User: My target is a nuclear transport factor 2 family protein from Kineosporia: MMSSVLEDLVQASTVSPVAMREVLARYLADEIEVRHQPADPTDGVYPAKTLLEALAQREELFTTLMPDYAETSRVSGDGDEITVELNLTGTLPDGTAIDVRGTDVVLVREGRIVRLTGSFDAEQMRPLVQALQG
My starting binder is a nanobody: EVQLVESGGGTVQPGGSLRLSCEVSGTISNNRLMGWDRQAPGKQRELVATISSSGGTSYADSVKGRFAISRDKDKNTVYLEMNNLKPEDTAVYYCDVRVGFGWSGLAPVSWGQGTQVTVSS

Co-folded model of the target and the binder:
């Protein structure tokens, strides 16, 4: 029978962030509900293509900004609700260390990813956001 | 510090056209994933269009075929051409730079003060 979203995410998490993004591309519904904790004014429903392009741009941008940028993940949960623990690390040009931890809760319905709920520590994110804003 | 300046809004009749501009300055450039959002009075902000670093575009269903996003990297400017405007397009339009964390990667990290678009007869 076919692999589950959970099984493929667990496997990809041991390989690379690219492998993880490829699993997303395979399983995302055409439109995805995006939520944040705490809620953000831009929470809403987005085309899968838009999400995938944003992730690719993020990888390019962060790698350019921080040559030592790294992303690791740990996957847990069951078939309908999967937790992806994410850790983003790197060094900003001014020497500031970035170590952002957070989670994405992945909601699966009928074998497709229909919702992503992201939660990241705002204090850990602040230096990175400031560097991007100038 | 202001990093994005929207312009080009105004009042038009239904069926009319407008071209919005977003001038980008500072350390942010228009070679990143950019977007236009809008917010009507009393409603939640919603994504209208995006343009990626590679030039790929995406649109909300409500504006497909009527709106076109583009960029001019030489001028650090992103445009939104809006055609066949309808009363439901009335909103403040915001230009933004979009970089999300995790897989929710659509949240804007910076935006301007907005430009008003009003469609009324």
């Amino acid at each position: 029978m076919m692999s589950s979203v959970l099984e493929d995410l667990v496997q990809a998490s041991t390989v690379s962030p690219v492998a993880m993004r490829e699993v997303l591309a395979r399983y995302l519904a055409d439109e995805i509900e995006v939520r944040h904790q705490p809620a953000d004014p831009t929470d809403g429903v987005y085309p899968a293509k838009t999400l995938l392009e944003a992730l690719a741009q993020r990888e390019e941008l962060f790698t350019t900004l921080m040559p030592d940028y790294a992303e690791t993940s740990r996957v847990s949960g069951d078939g309908d609700e999967i937790t992806v623990e994410l850790n983003l690390t790197g060094t900003l040009p001014d020497g500031t260390a970035i170590d952002v931890r957070g989670t994405d809760v992945v909601l699966v319905r009928e074998g497709r990813i229909v919702r992503l709920t992201g939660s990241f520590d705002a204090e850990q994110m602040r230096p990175l956001v400031q560097a991007l804003q100038g | 510090e202001v990093q994005l300046v929207e312009s080009g809004g105004g009042t038009v009749q239904p069926g009319g056209s407008l071209r919005l501009s977003c001038e980008v300055s500072g350390t942010i450039s228009n070679n990143r994933l950019m977007g236009w959002d809008r917010q009507a009075p009393g409603k939640q902000r919603e994504l209208v269009a995006t343009i990626s670093s590679s030039g790929g575009t995406s649109y909300a269903d409500s504006v497909k075929g009527r709106f076109a996003i583009s960029r001019d990297k030489d001028k650090n400017t992103v445009y939104l051409e809006m055609n066949n405007l309808k009363p439901e397009d009335t909103a403040v339009y915001y230009c933004d730079v979009r970089v999300g964390f995790g897989w929710s990667g659509l949240a804007p990290v910076s935006w301007g003060q907005g430009t008003q678009v009003t469609v009324s007869s």
How does it sit on the target?

Advisor: The prediction cannot place it reliably. Every structure and binding outcome here is computed, and none is measured. Numbering runs sequentially along each chain, with no antibody scheme, and all mutations are in the binder.

User: With no pose, the binder's L33 in CDR1 and L106 in CDR3 have no known partners. Is it improved by L33K with L106F?

Advisor: It appears not; predicted binding worsens. This variant has no reliable pose either, so contacts cannot explain the drop. The starting design remains the incumbent, the best so far and the base for further mutations.

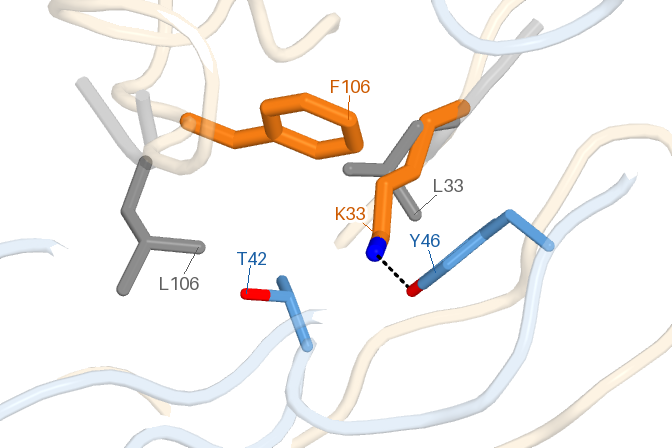
L106F and L33K near target T42 and Y46, with the old binder laid onto the new pose, old side chains gray, new ones orange and target residues blue. In every panel, a dashed line is a polar contact in that particular model; the discussion ignores those that don't recur across predictions.

User: Does the CDR3 variant G100H, S104R, V109A bind less well than the incumbent?

Advisor: Yes, it is predicted to bind less well. Its placement stays uncertain, leaving the cause open, and the mutations are discarded.

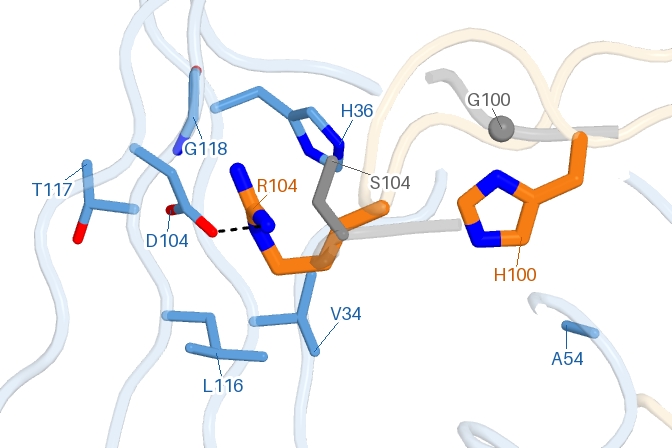
S104R and G100H near target V34, H36, A54 and D104.

User: Do V99F and W103K, also in CDR3, reduce the binder's affinity?

Advisor: Yes, they reduce its predicted affinity, and neither is kept. Lysine replaces a large aromatic surface with a charge, but without a trustworthy pose neither mutation can be blamed.

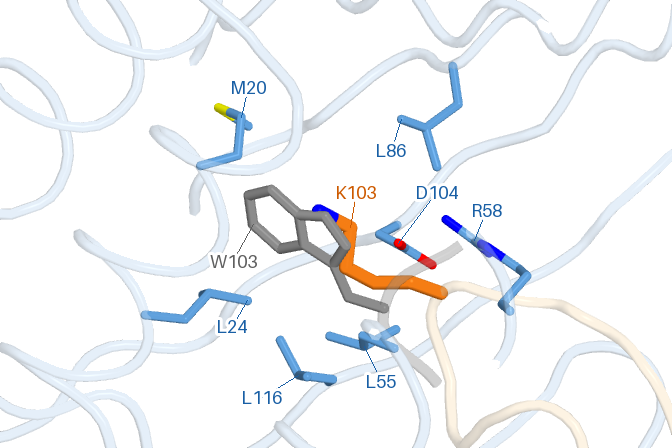
W103K among target M20, L24, L55 and D104.

User: Label the variant with L33Y in CDR1 and S52Y in CDR2 as gain, loss or neutral for binding.

Advisor: A predicted loss, so the starting design stays. With both tyrosines the binder still finds no definite position, and the reason is unclear.

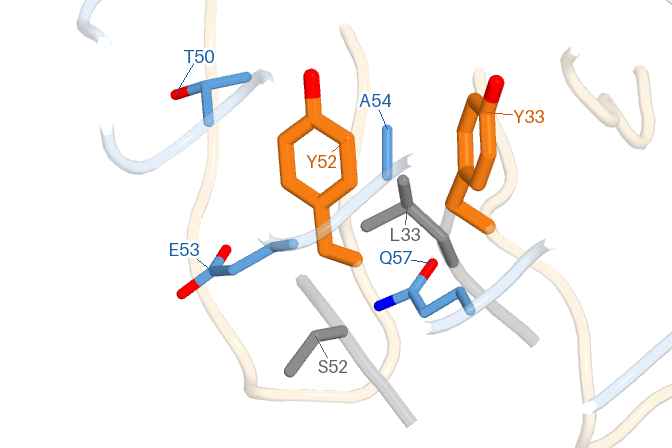
L33Y and S52Y near target T50, E53, A54 and Q57.

User: I'm tempted to drop the CDR3 variant F101H, S104G from the panel. Would that mean missing a better binder?

Advisor: Yes, keep it; it is predicted to bind better and becomes the incumbent. A defined pose emerges: binder H101 rests against target F120, while binder G104 grazes target V34, H36, L51, D104 and L116. Between them, binder W103 occupies a largely hydrophobic pocket formed by the target's helices and strands. Glycine's small size and flexibility may let the loop settle there, though the histidine could matter as much.

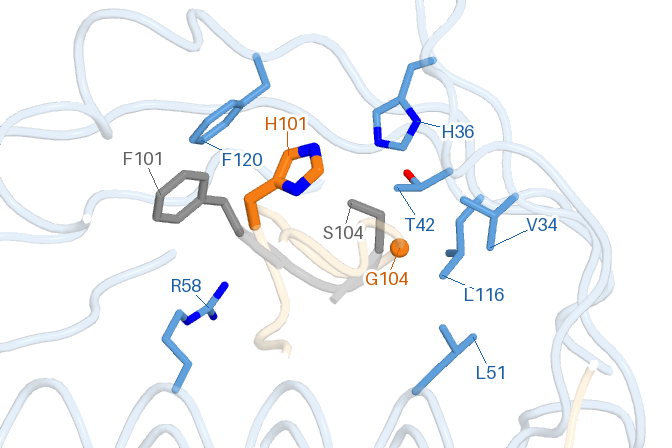
S104G and F101H near target V34, H36, L51, L116 and F120.

User: Binder S58 in CDR2 brushes target Y46 and P47, and binder G102's backbone hydrogen-bonds to target R58. Binder W103 nestles among target L9, M20, L24, L55, V84, D104 and V106, its backbone bonded to that aspartate. Characterise the effect of S58A, G102S and W103P on binding.

Advisor: Strongly unfavourable: predicted binding suffers greatly, and the incumbent stands. The binder can no longer be placed with confidence. Proline is much smaller than tryptophan and has no backbone NH to donate, which could undermine the fit in the pocket, although the other mutations may contribute.

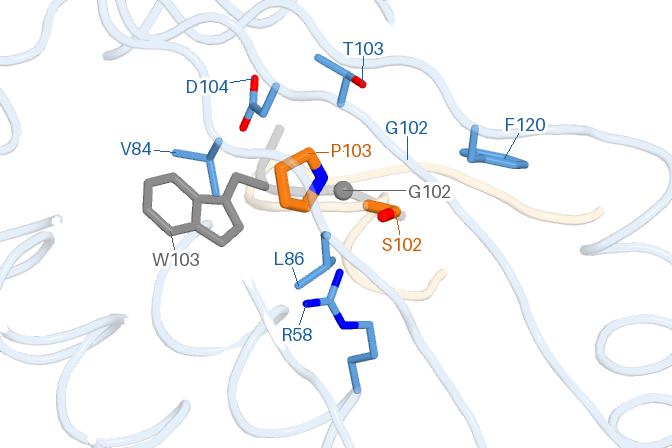
W103P and G102S near target R58, V84, L86, D104 and F120.

User: Binder S53 in CDR2 hydrogen-bonds to target E53 through both backbone and side chain. Binder G102 bonds to target R58, and binder G104 skims the target around V34 and H36. Is the binder improved by S53F, G102A and G104A?

Advisor: It appears not; modelled binding worsens sharply, and all three are rejected. The pose becomes uncertain again. Even a methyl group might crowd this stretch of CDR3 or restrict its backbone, but that cannot be separated from the loss of the serine hydroxyl.

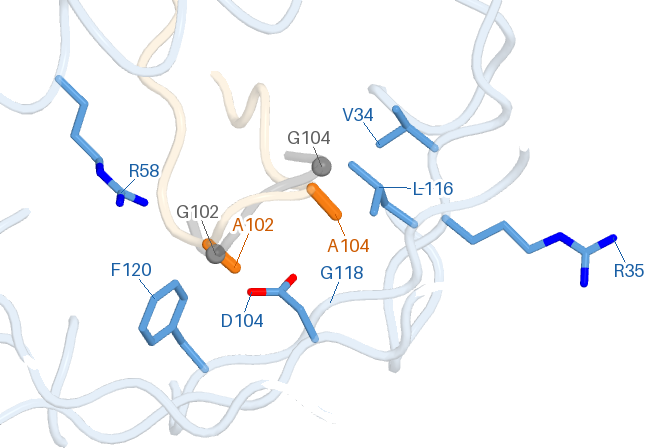
G104A and G102A near target V34, R58, D104, L116 and F120.

User: Binder S29 in CDR1 and G56 in CDR2 have no consistent partners, while binder G100's backbone hydrogen-bonds to target A54 and R58. Does the S29F, G56S, A100-bearing variant, made by G100A, bind less well than the incumbent?

Advisor: No, it is predicted to bind far better, and it takes over as incumbent. Binder F29 lies against target L61 and L132, and binder S56 lightly meets target P47, K49 and T50. Binder A100 presses on target A54 and R58, keeping only the bond to R58.

Elsewhere, binder S52 gains a hydrogen bond to target E53, binder V99 moves from target Q57 to F62, binder H101 moves from target F120 to M125, and binder L106 leaves target T50. Added nonpolar contact with the helices plausibly helps, though no single mutation can take the credit.

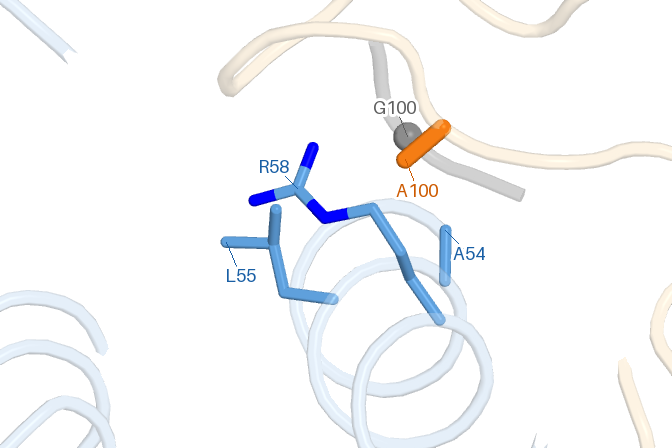
G100A beside target A54, L55 and R58.

User: Binder S53 and S54 both hydrogen-bond to target E53, and binder G102 still bonds to target R58. Do S53Q, S54R and G102F reduce affinity?

Advisor: Yes, predicted affinity falls steeply, so they are not kept. Binder Q53 only grazes target E53, Q57 and E60, and binder R54 leans on target E53 without the former hydrogen bonds. Binder F102 keeps its backbone bond and reaches target L86, L88, V100, R101, G102 and F120, while binder F29 loses target L61. The new packing may fail to repay the lost bonds to the glutamate, or may itself strain the loop.

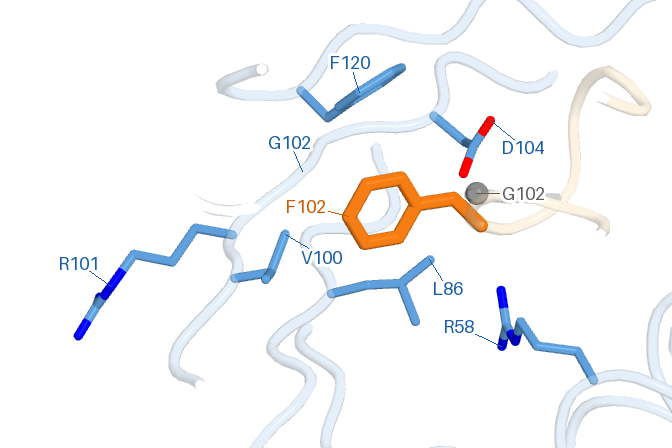
G102F among target R58, L86, V100, R101 and F120.

User: Binder A100 sits against target A54 and R58, binder W103 fills the pocket, now including target L116, and binder L106 touches target Y46. Label A100Y, W103Y, L106W as gain, loss or neutral.

Advisor: A large predicted loss, leaving the incumbent in place. No dependable pose remains. Tyrosine may be too bulky where alanine meets the helix, yet too small and polar to replace tryptophan in the pocket; the larger residue at binder position 106 is another suspect.

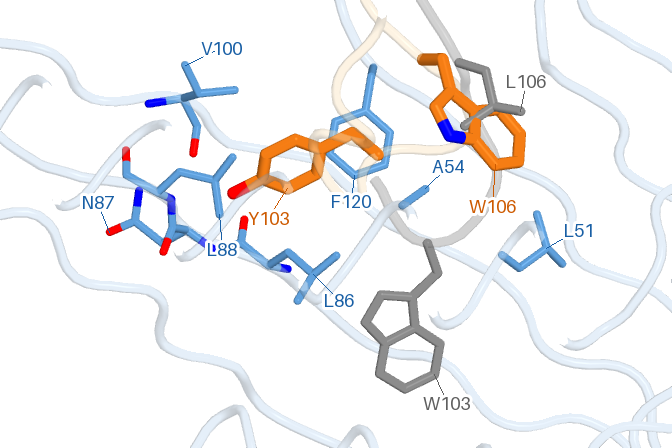
W103Y and L106W with target L51, A54, L86, L88 and F120, the variant laid onto the earlier design's pose.

User: A100W with W103N alters the same helix contact and pocket residue. Would dropping this variant mean missing a better binder?

Advisor: No, drop it; predicted binding declines severely, and the placement is again unresolved. A small, polar asparagine is a poor match for a pocket lined with leucine, valine and methionine. Tryptophan at binder position 100 does not compensate and may add crowding.

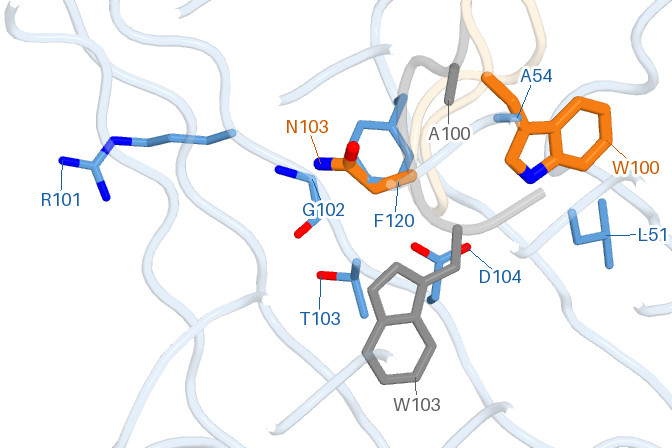
W103N and A100W with target L51, A54, D104 and F120, the variant laid onto the earlier design's pose.

User: Binder R32 in CDR1 lies along target Q57 and forms a salt bridge with target E60. In CDR3, binder S110's backbone bonds to target Q133. Characterise the effect of R32S with S110G.

Advisor: Very unfavourable in the prediction, so neither is carried forward. Binder S32 merely brushes target Q57 and L61, and binder G110 hardly reaches target Q133. Binder L33 loses its backbone bond to target Q57, binder F29 leaves target L61, and binder S53's side chain switches from target E53 to Q57. Serine cannot replace arginine's reach or charge, so CDR1 probably loosens, and glycine may also slacken the end of CDR3.

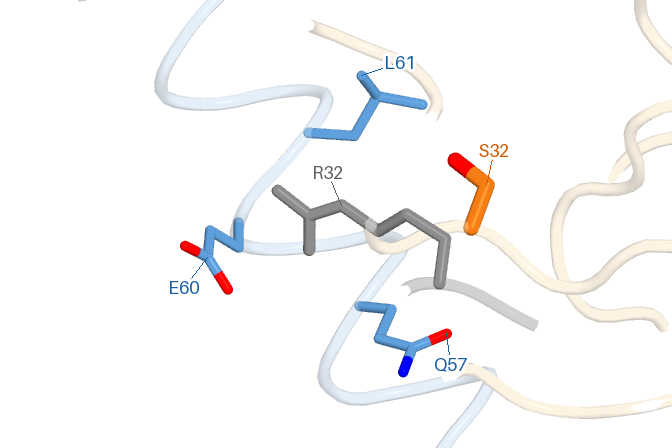
R32S beside target Q57, E60 and L61.

User: Binder S53 has its hydrogen bonds to target E53, and binder A107 in CDR3 has no regular contact. Is the binder improved by S53W with A107L?

Advisor: It appears so; predicted binding improves, making this the incumbent. Binder W53 retains the backbone bond to target E53, binder L107 reaches target M125 and V129, and binder S58 settles against target Y46. Leucine covering a hydrophobic helical patch is a plausible reason, though its effect is not isolated. The hydroxyl at binder position 53 seems dispensable here.

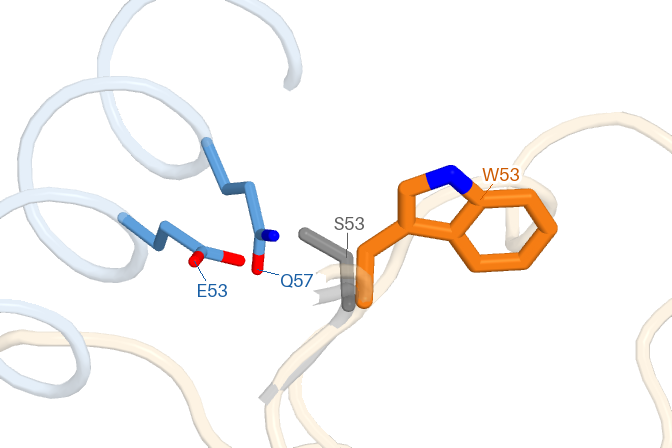
S53W beside target E53 and Q57.

User: Binder N31 in CDR1 makes a backbone bond to target Q57, and binder H101 contacts target H36 and M125. Does the N31R, H101I variant bind less well than the incumbent?

Advisor: Yes, it is expected to bind far less well and is set aside. Binder R31 keeps the backbone bond, while binder I101 meets target F120 and M125 and bonds through its backbone to target R58. However, binder R32 loses its salt bridge to target E60, and binder L33 loses target A54 and Q57. Disturbing these CDR1 neighbours may outweigh the new contacts.

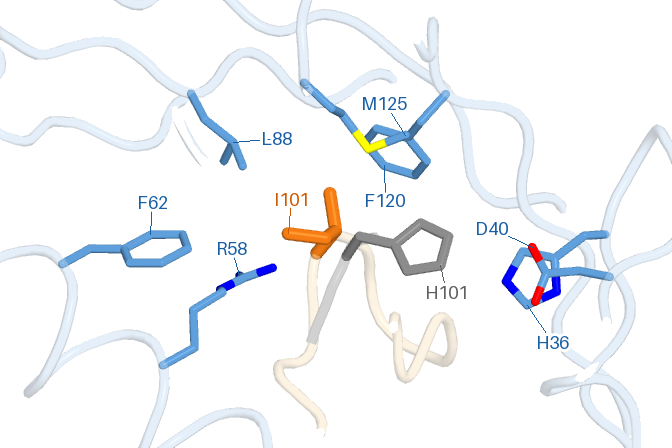
H101I among target H36, R58, F120 and M125.

User: Binder G102 bonds to target R58, binder W103's pocket now includes target L86, and binder G105 skims target H36 and T42. Do G102S, W103P and G105S reduce affinity?

Advisor: Yes, computed affinity drops, and the incumbent holds. Binder S102 and the backbone of binder G104 hydrogen-bond to target D104, and both new serines touch target F120. But binder P103 reaches only target L24, L55 and L116, and the same CDR1 contacts disappear. The new polar bonds may cushion the effect of an underfilled pocket without making up for it.

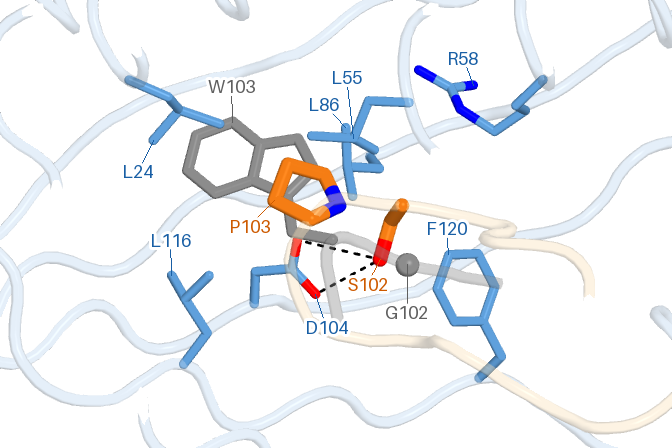
W103P and G102S among target L24, L55, D104, L116 and F120.

User: Starting again from binder N31's bond to target Q57 and binder W103 in the pocket, label N31R with W103P as gain, loss or neutral.

Advisor: A heavy predicted loss, and both are discarded. The pose shifts, with binder P103 touching just target L24 and D104. Binder R31 takes over the salt bridge to target E60 from binder R32, binder L33 loses target A54 and Q57, and binder V2 and I28 meet target Q133 and L132, respectively. This fits the idea that the tryptophan anchors the pose, though the new arginine could also pull CDR1 out of register.

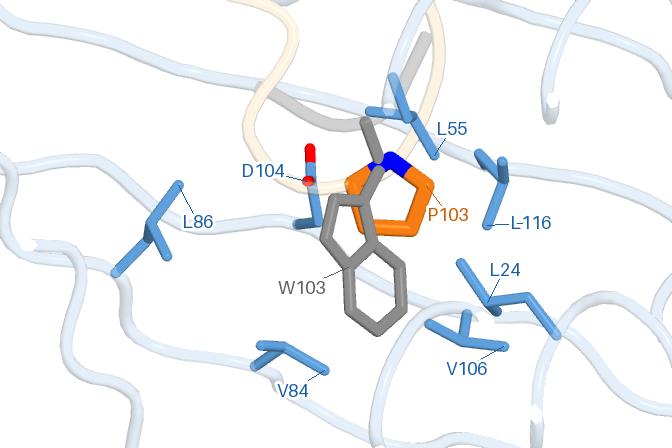
W103P among target L24, L55, V84, L86 and D104.

User: Binder S58 rests on target Y46, and binder H101 on target H36 and M125. I'm tempted to drop S58A with H101I. Would I miss a better binder?

Advisor: No, drop it; modelled binding is much weaker. Binder A58 contacts target P47 instead, and binder I101 meets target F62, F120 and M125, with a backbone bond to target R58. Meanwhile binder L33 loses target A54, binder L107 loses target M125, and binder S110 loses its bond to target Q133. Both variants containing H101I give up the contact with target H36 and fare badly, suggesting that a flat, polar ring fits better than a branched chain, although neither tests it alone.

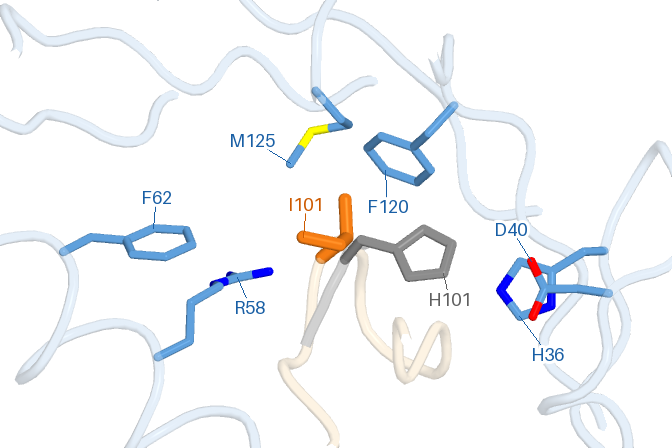
H101I near target H36, R58, F62, F120 and M125.

User: In CDR3, binder R98 grazes target T42, and binder V109 lies against target V129 and Q133. Characterise the effect of R98I with V109D.

Advisor: Highly unfavourable: predicted binding suffers badly, and the incumbent is unchanged. Binder I98 has no lasting partner, while binder D109 stays on target V129 and hydrogen-bonds to target Q133. Binder L106 and P108 pick up target T42, but binder W103 loses target L55 and L86, and binder L33 loses target A54. Removing one charge and placing another beside a hydrophobic patch may reshape the loop and partly unseat the tryptophan.

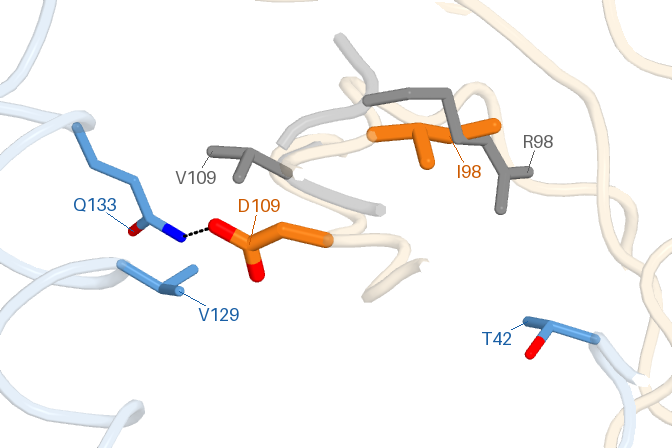
V109D and R98I near target T42, V129 and Q133.

User: Which design comes out best overall?

Advisor: The one carrying S29F, S53W, G56S, G100A, F101H, S104G and A107L. It has a confidently modelled interface and is predicted to bind far better than the starting design. Its sequence is: EVQLVESGGGTVQPGGSLRLSCEVSGTIFNNRLMGWDRQAPGKQRELVATISWSGSTSYADSVKGRFAISRDKDKNTVYLEMNNLKPEDTAVYYCDVRVAHGWGGLLPVSWGQGTQVTVSS

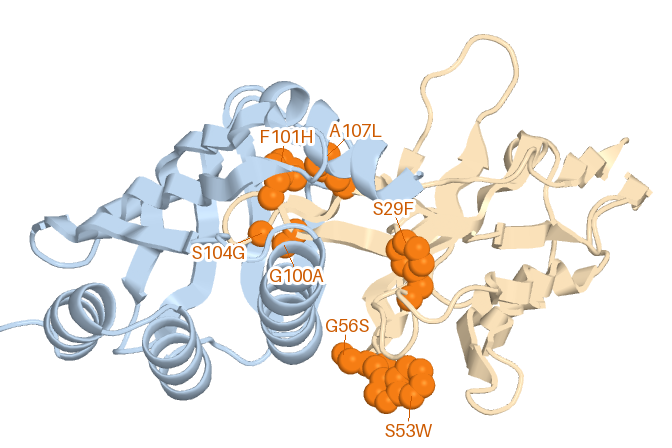
The whole final complex, with the target pale blue, the binder pale orange and side chains that differ from the start as orange spheres.

User: What does this target want from a binder?

Advisor: The predictions favour a CDR3 that puts W103 into the hydrophobic pocket around target L24, L55, L86 and V106, with a backbone bond to target D104. Around it they favour the binder's small A100, G102 and G104, along with H101 against target H36 and M125. Nonpolar binder L107 and V109 cover the helix around target V129, while binder S110 and framework W111 bond to target Q133. Binder L106 and framework L47 rest on target Y46.

Along the helix from target T50 to F62, they favour a more polar grip: binder R32 paired with target E60, the backbones of binder N31 and L33 bonded to target Q57, and the hydroxyls of binder S52 and S54 on target E53.

Because the mutations come in groups, each preference is an inference. With that limit, the predictions argue against replacing binder W103, putting bulky rings at 100 or 102, enlarging 104, using isoleucine at 101, combining R98I with V109D, or gaining new contacts at the expense of CDR1's hold on the helix.